A phenylalanine on a beta strand is the landmark of this site on a Streptomyces protein of the 4'-phosphopantetheinyl transferase family. The starting design, an 87-residue minibinder, pairs its third strand with that strand and surrounds the aromatic ring with side chains from two helices.

Target sequence: MSISHSEGRLACAFAAGRAIGVDVQRPADSLGAGLAHRLLRSHAPAVLVLPPAEAAETVAWVWTAQEACVKAAGSGLAGRPWAIDVAPGASRGRWGPYRWISLREYSHTPLSCAFEACREE

Starting binder sequence: MTEIERVIKIAKGIRKIMKKKGYDLPIPTPEMLEKYQQIVYDVGDARLIFLKDRGNLVGVLLIIYDKEIAKDLEKLKKKVELERALN

Computed backbone of the complex, before any changes:
Amino acid sequence: MSISHSEGRLACAFAAGRAIGVDVQRPADSLGAGLAHRLLRSHAPAVLVLPPAEAAETVAWVWTAQEACVKAAGSGLAGRPWAIDVAPGASRGRWGPYRWISLREYSHTPLSCAFEACREE
Amino acid sequence: MTEIERVIKIAKGIRKIMKKKGYDLPIPTPEMLEKYQQIVYDVGDARLIFLKDRGNLVGVLLIIYDKEIAKDLEKLKKKVELERALN
């Protein structure tokens, strides 16, 4: 099981026989360029030219995918979530033995889930 | 116990907790979980998602606005983890 909470919103995920992580994060009121560069890496310039609220929301979506992955791996911040390559606007991807999904059609608040990929895929 | 049976057992535990909070969450049948790529139920401001990845059942997600439910869900986690370790 994985639990995440942001500003009164609770997200909880239970897996059937695999590791799972979930993360929900309200966008920041203001986004620092340093944080954007750290989380987005080479993608940061394209995001930093957006309106500030849209840029903050984009970074929050990326962070929830990165954080869900390290939660699924059980590593927390020691797993360096900022090192996971998540393209702005992407709704799914892979990180090592994990897959992640950003749940854009199910949540207005940035919310992502990550889980162990099926071994036989 | 199959993955579908495990997911239904988890969903019944979530339903029991959520019923105490005034939510009457549906439980999908095994046939629905086999047939559909995903199943989503909305009841009030609670959302319950049965998630698959590439045809394989991943698990159950609950999205809601209530911090006190988290404590009861942690108790369900311990039960599920113990049962998985014994099987």

All structures and all gains or losses in binding are computed predictions, untested by measurement. Each trial makes one or two replacements in the parent, the best binder up to that point.

## Trial 1: E74T

E74T is predicted to leave binding about the same. In the binder's third helix, Glu74 rests against target Met1, which the shorter threonine hardly reaches. That contact seems to matter little, and the parent stays.

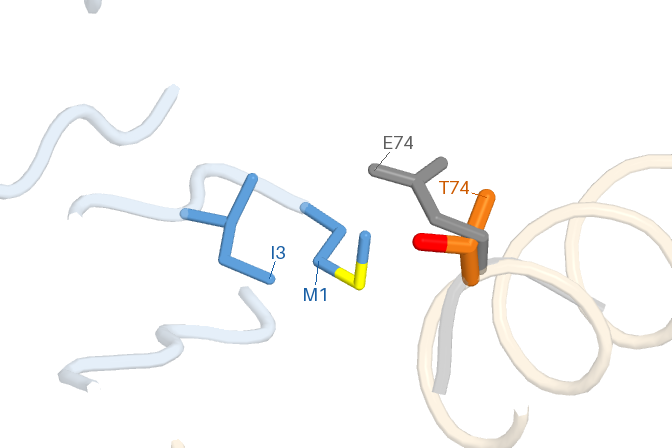
E74T beside target Met1 and Ile3, with the old side chain gray, the new one orange and target residues blue. Only one of the repeated predictions is pictured each time, with dashes for its possible hydrogen bonds; the text follows the consensus of the predictions, so the two can differ.

## Trial 2: Q38N and I64T

Q38N with I64T is expected to help. On the binder's first strand, Asn38 keeps the hydrogen bond to target Tyr106 but gives up glutamine's packing. In a binder loop, Thr64 preserves both the backbone hydrogen bond and the packing with target Leu10. Neither gains a contact, so the cause is unclear. Both are carried forward.

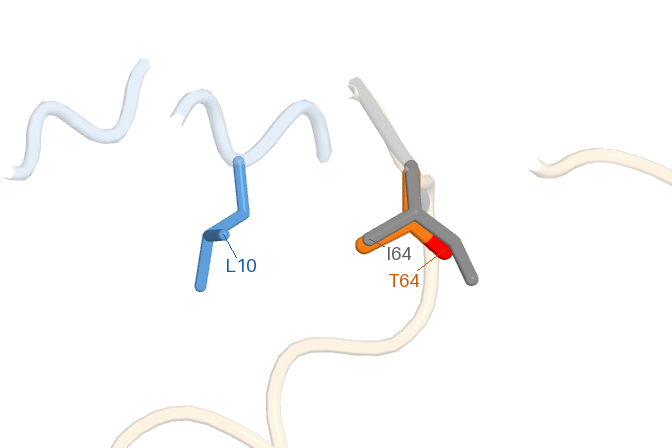
I64T beside target Leu10.

## Trial 3: V58I and A70E

V58I with A70E is predicted to improve binding. On the binder's third strand, Ile58 keeps valine's contacts with target Ala16, Arg18 and Phe115. In the third helix, Ala70 only grazes the target, whereas Glu70 lies against target Ile3 and hydrogen-bonds to His5. That longer, polar reach plausibly contributes, and both replacements enter the parent.

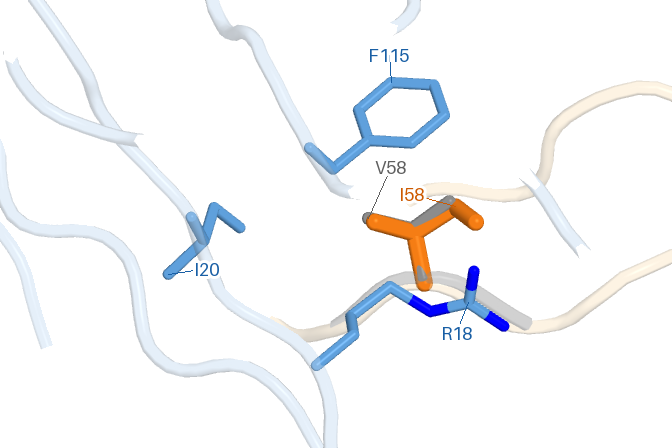
V58I among target Arg18, Ile20 and Phe115.

## Trial 4: I58V and D66A

Little change is expected from I58V with D66A. Binder Val58 still meets target Arg18 and Phe115 but loses the backbone bond to Ala16, while loop position 66 gives up a faint touch on target Leu10. This hints that Glu70 matters more than Ile58, though D66A clouds the comparison. The parent stays.

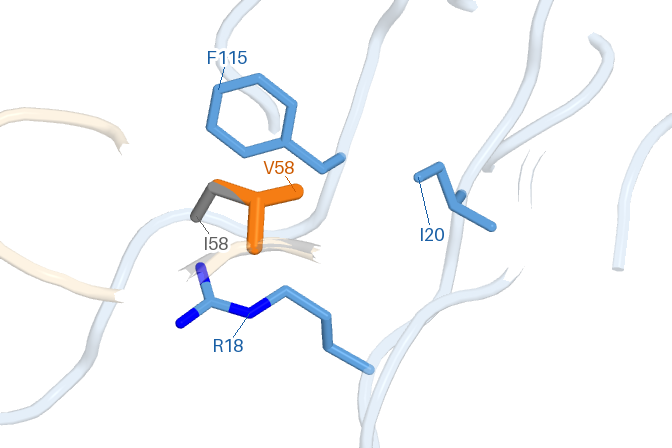
I58V among target Arg18, Ile20 and Phe115.

## Trial 5: L62M and L73A

L62M with L73A is expected to hurt. On the binder's third strand, Met62 keeps the backbone bond to target Cys12 and adds packing there. In the third helix, Leu73 covers target Cys12 and Phe14, which alanine scarcely reaches. Lost hydrophobic cover is the likelier cause, and the pair is dropped.

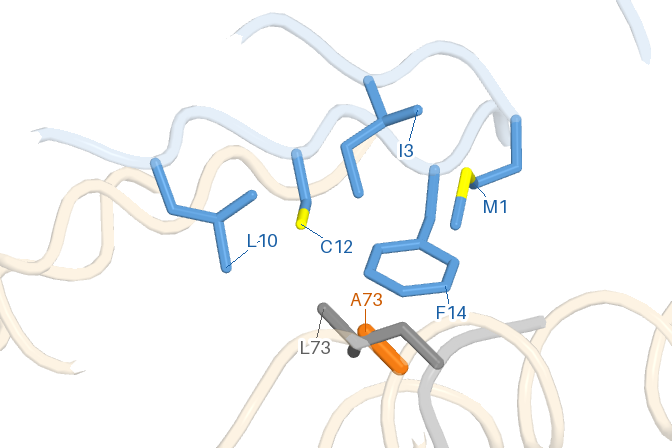
L73A facing target Met1, Ile3, Leu10, Cys12 and Phe14.

## Trial 6: K67T and R84L

K67T with R84L, both in the third helix, is predicted to be neutral. Binder Thr67 keeps contact with target Gly8 but lets go of His5, and Leu84 loses arginine's marginal contact with target Gly17. Neither original side chain appears essential, and the parent is unchanged.

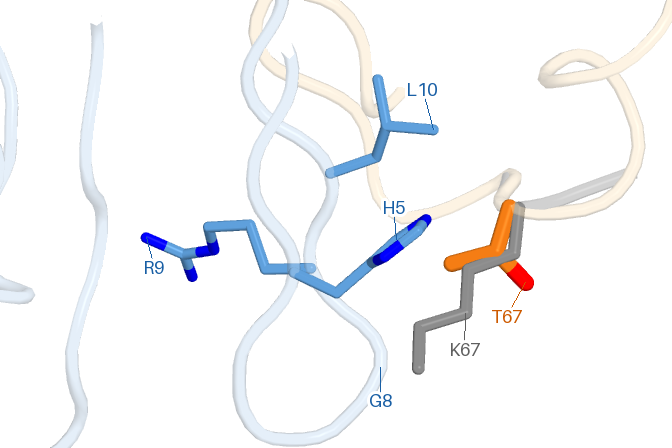
K67T near target His5, Gly8, Arg9 and Leu10.

## Trial 7: K67Q and L76V

With K67Q and L76V, predicted binding holds steady. Binder Gln67 meets target His5 and Gly8 as lysine does, and Val76, further along the same helix, still touches target Phe14. The preserved contacts fit the result, and neither replacement is kept.

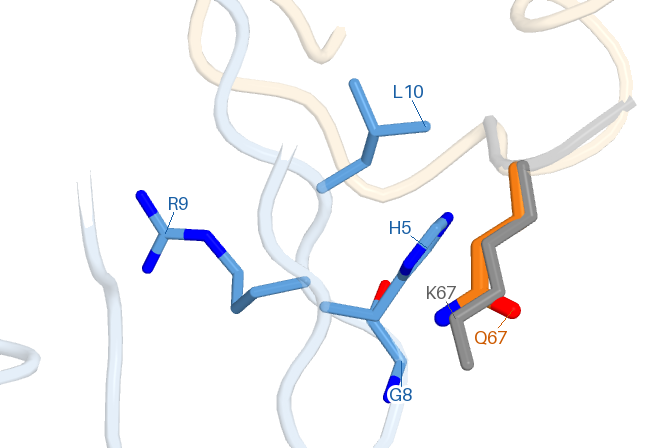
K67Q near target His5, Gly8, Arg9 and Leu10.

## Trial 8: R47K and L73Q

R47K with L73Q is predicted to impair binding. On the binder's second strand, Lys47 still leans on target Tyr106 but lacks arginine's hydrogen bond to its backbone. The polar Gln73 leaves target Cys12 and Phe14 for Ile3. Either loss could be responsible, and both replacements are discarded.

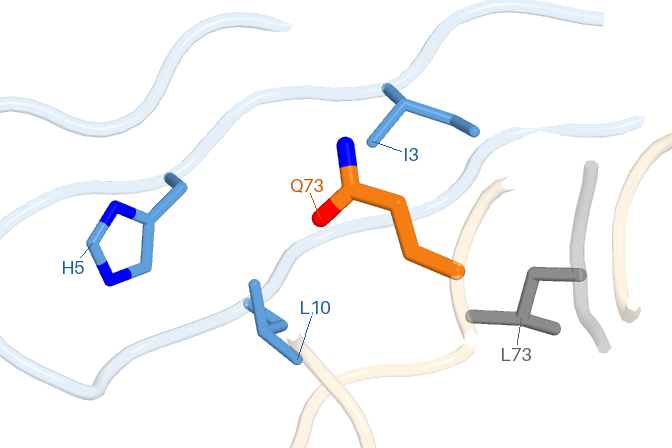
L73Q near target Ile3, His5 and Leu10, with the old binder laid onto the new pose.

## Trial 9: R54Y and Y65E

R54Y with Y65E, both in loops, is expected to make little difference. Binder Tyr54 removes a positive charge beside target Arg99, and Glu65 trades tyrosine's hydrogen bond and packing with target Arg9 for a salt bridge. Salt bridges to target Arg18 and Arg92 disappear elsewhere, perhaps offsetting the better charge match. The parent stays.

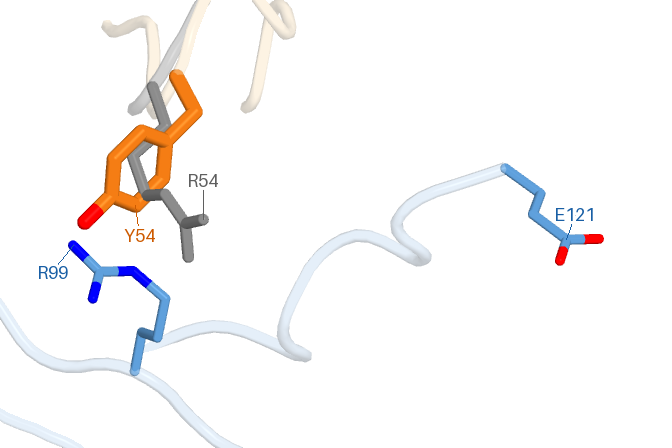
R54Y beside target Arg99 and Glu121.

## Trial 10: R84E

R84E is predicted neither to help nor to hurt. Near the end of the binder's third helix, arginine brushes target Gly17, and glutamate only skims Ala15 through Gly17. The position seems too peripheral for charge to matter, and arginine remains.

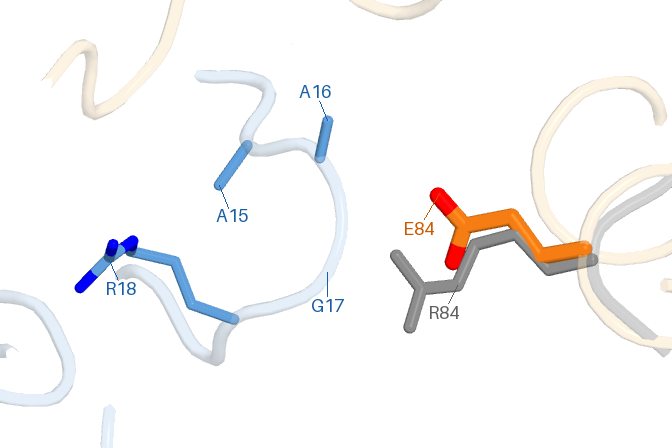
R84E near target Ala15, Ala16, Gly17 and Arg18.

## Trial 11: I14A

I14A is expected to hurt. Ile14 extends from the binder's first helix onto target Phe14, while alanine makes no lasting contact. As a lone replacement, it suggests that the ring needs a bulky nonpolar partner here. Isoleucine is retained.

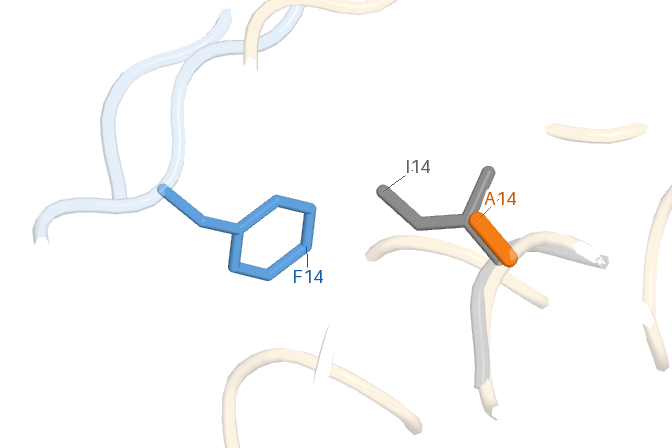
I14A facing target Phe14.

## Trial 12: E70F and E74D

E70F with E74D is predicted to impair binding. Binder Phe70 sits against target Ile3 and Leu10 but cannot reproduce glutamate's hydrogen bond to His5. Asp74 loses already faint contacts with target Met1 and Ile3. Since position 74 tolerates threonine, the missing bond is the stronger suspect. The pair is dropped.

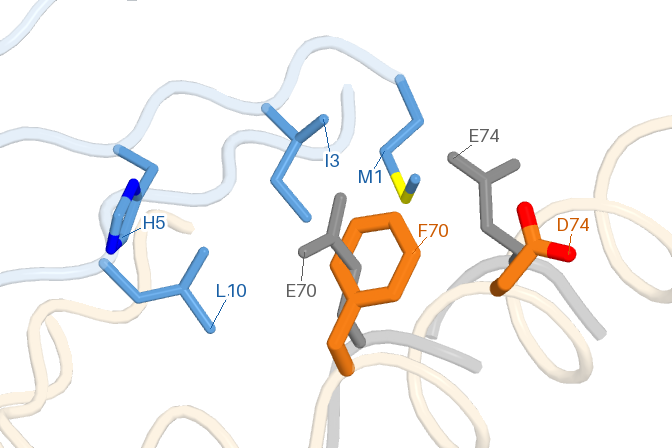
E70F and E74D near target Met1, Ile3, His5 and Leu10.

## Trial 13: E3W and V60M

Together, E3W and V60M are expected to hurt. In the binder's first helix, Trp3 still touches target Ala16 but forfeits the salt bridge to Arg18. On the third strand, Met60 keeps the backbone bond to target Phe14. The lost charge pair or methionine's weaker preference for strands could explain this, and neither replacement is kept.

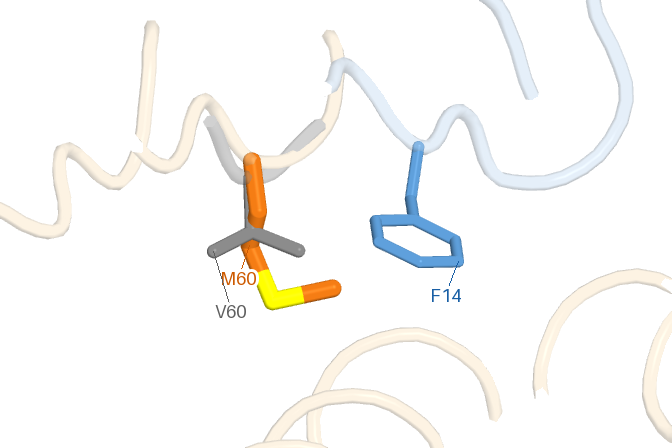
V60M beside target Phe14.

## Trial 14: L73S

L73S is predicted to impair binding. The small, polar serine contacts target Ile3 in place of Cys12 and Phe14. This isolates binder position 73 and agrees with the alanine and glutamine variants: leucine's cover of this hydrophobic patch appears important. Leucine stays.

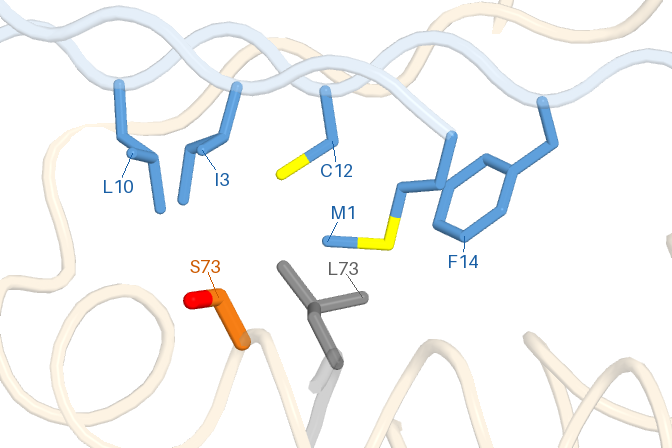
L73S facing target Met1, Ile3, Leu10, Cys12 and Phe14.

## Trial 15: N38W and Y65W

N38W with Y65W leaves predicted binding roughly level. Binder Trp38 spreads over target Ile101, Leu103 and Tyr106, and Trp65 over target Gly8 and Arg9. Hydrogen bonds to Tyr106 and Arg9 are lost, possibly cancelling the added packing. The parent stands.

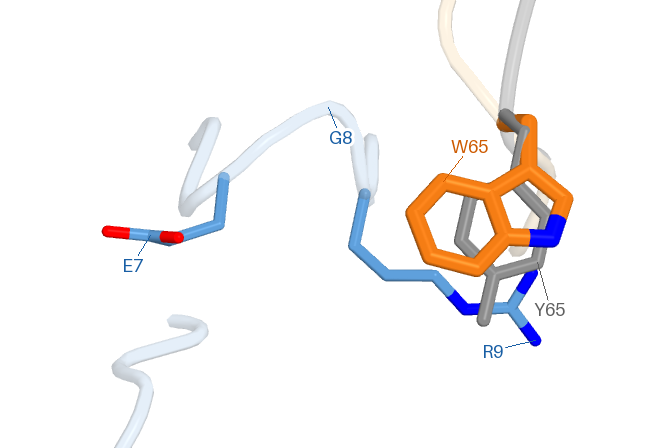
Y65W beside target Glu7, Gly8 and Arg9.

## Trial 16: I63P

I63P is predicted to improve binding. In the loop after the binder's third strand, Ile63 lies against target Arg9 and Leu111. Pro63 instead meets target Leu10 and forms a backbone hydrogen bond with it, necessarily as the acceptor because proline has no amide hydrogen.

The pose shifts and the strand pairing slips by one residue: target Phe14, Cys12 and Leu10 now pair with binder positions 59, 61 and 63 instead of 60, 62 and 64. Binder Val7 and Ala11 close onto target Phe14, and binder Ile10 reaches target Met1. These gains plausibly outweigh the losses, which include Asn38's hydrogen bond to target Tyr106. This design becomes the parent.

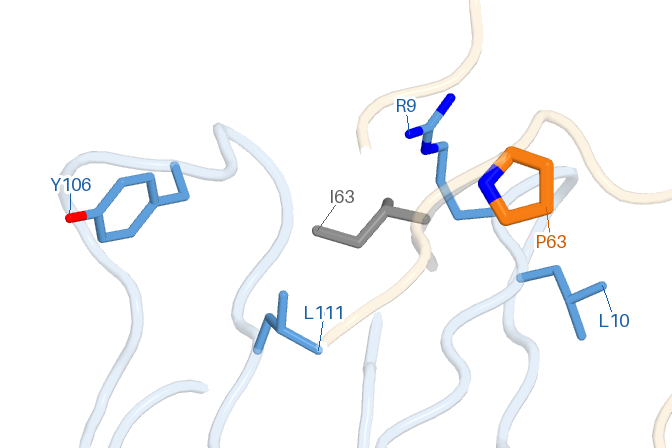
I63P among target Arg9, Leu10, Tyr106 and Leu111.

## Trial 17: L62R and E70R

No clear change is expected from L62R with E70R. Binder Arg62 keeps contact with target Leu111 but loses Ala11, while Arg70 touches target His5 as well as Leu10. In this pose Glu70 has no hydrogen bond to His5, which may explain why reversing its charge is tolerated. The parent stays.

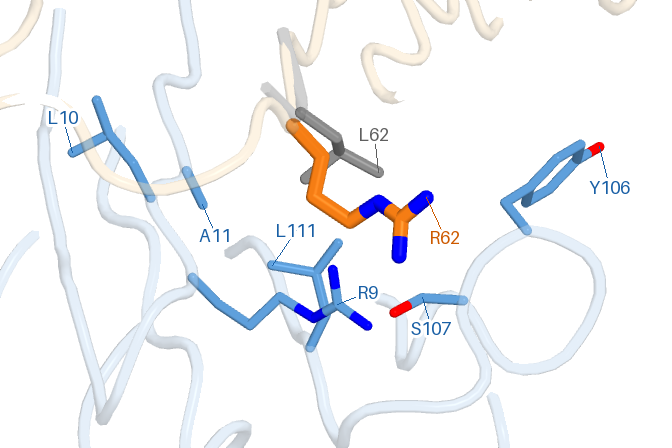
L62R near target Arg9, Leu10, Ala11, Tyr106, Ser107 and Leu111.

## Trial 18: L62Y

L62Y is predicted to bind about as well as the parent. Tyrosine retains leucine's contacts with target Ala11 and Leu111, adds packing on Arg9, Leu10 and Ser107, and brings hydrogen bonds with Arg9 and Ser107. The richer contacts do not explain the flat result, and leucine remains.

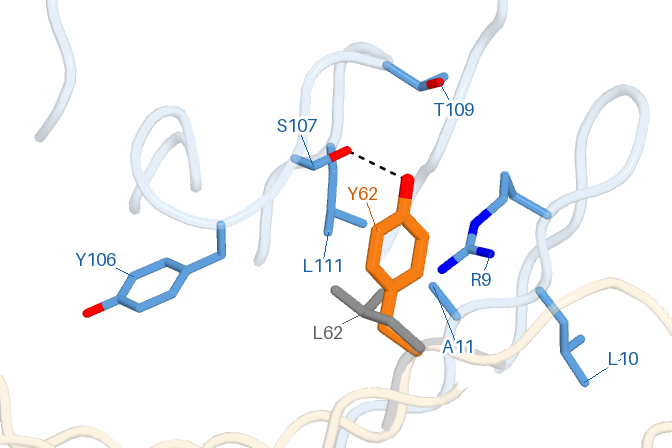
L62Y near target Arg9, Leu10, Ala11, Tyr106, Ser107, Thr109 and Leu111.

## Trial 19: R6K and E74L

R6K with E74L is expected to be neutral. In the binder's first helix, Lys6 meets target Ala16 as arginine does, and Leu74 takes over glutamate's contact with target Ile3. Both positions seem permissive, and the parent is kept.

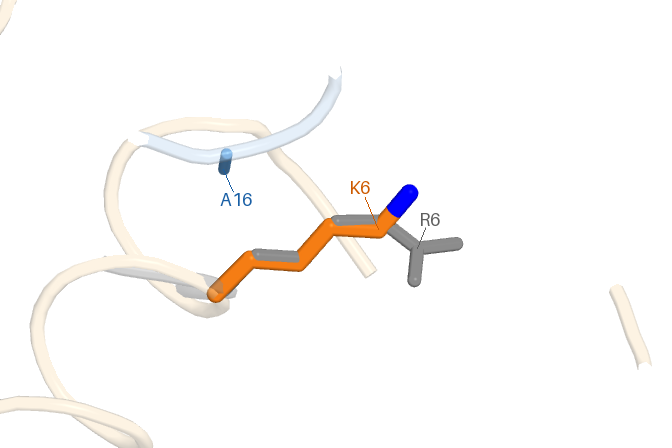
R6K beside target Ala16.

## The resulting design

The best design comes from trial 16 and carries Q38N, V58I, I63P, I64T and A70E. It is predicted to bind far better than the start, with a confidently modelled interface.

Final binder sequence: MTEIERVIKIAKGIRKIMKKKGYDLPIPTPEMLEKYQNIVYDVGDARLIFLKDRGNLIGVLLPTYDKEIEKDLEKLKKKVELERALN

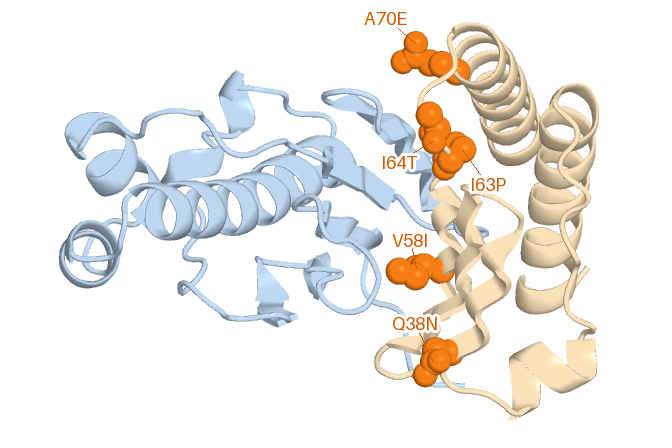
The final complex, with the target pale blue, the binder pale orange and side chains that differ from the start as orange spheres.

## What the target wants

The predictions favor a binder strand paired with the backbone of target Phe14, Cys12 and Leu10, in the register that accompanies binder Pro63. They also favor hydrophobic cover over that target strand, especially from the bulky binder Ile14 and Leu73. Alanine at binder position 14, or a small or polar residue at 73, is expected to hurt, although those trials precede the pose shift.

Around this core, the favored model pairs acidic binder Glu3 with target Arg18 and binder Asp53 with target Arg92 and Arg99, while binder Arg47 hydrogen-bonds to the backbone of target Tyr106. Preserving Glu3 and Arg47 looks prudent, though the evidence comes from paired replacements. Binder Glu70 seems useful mainly in the earlier pose. Binder positions 6, 67, 74 and 84 tolerate change, and larger aromatic side chains at 38, 62 and 65 add packing without a predicted gain in binding.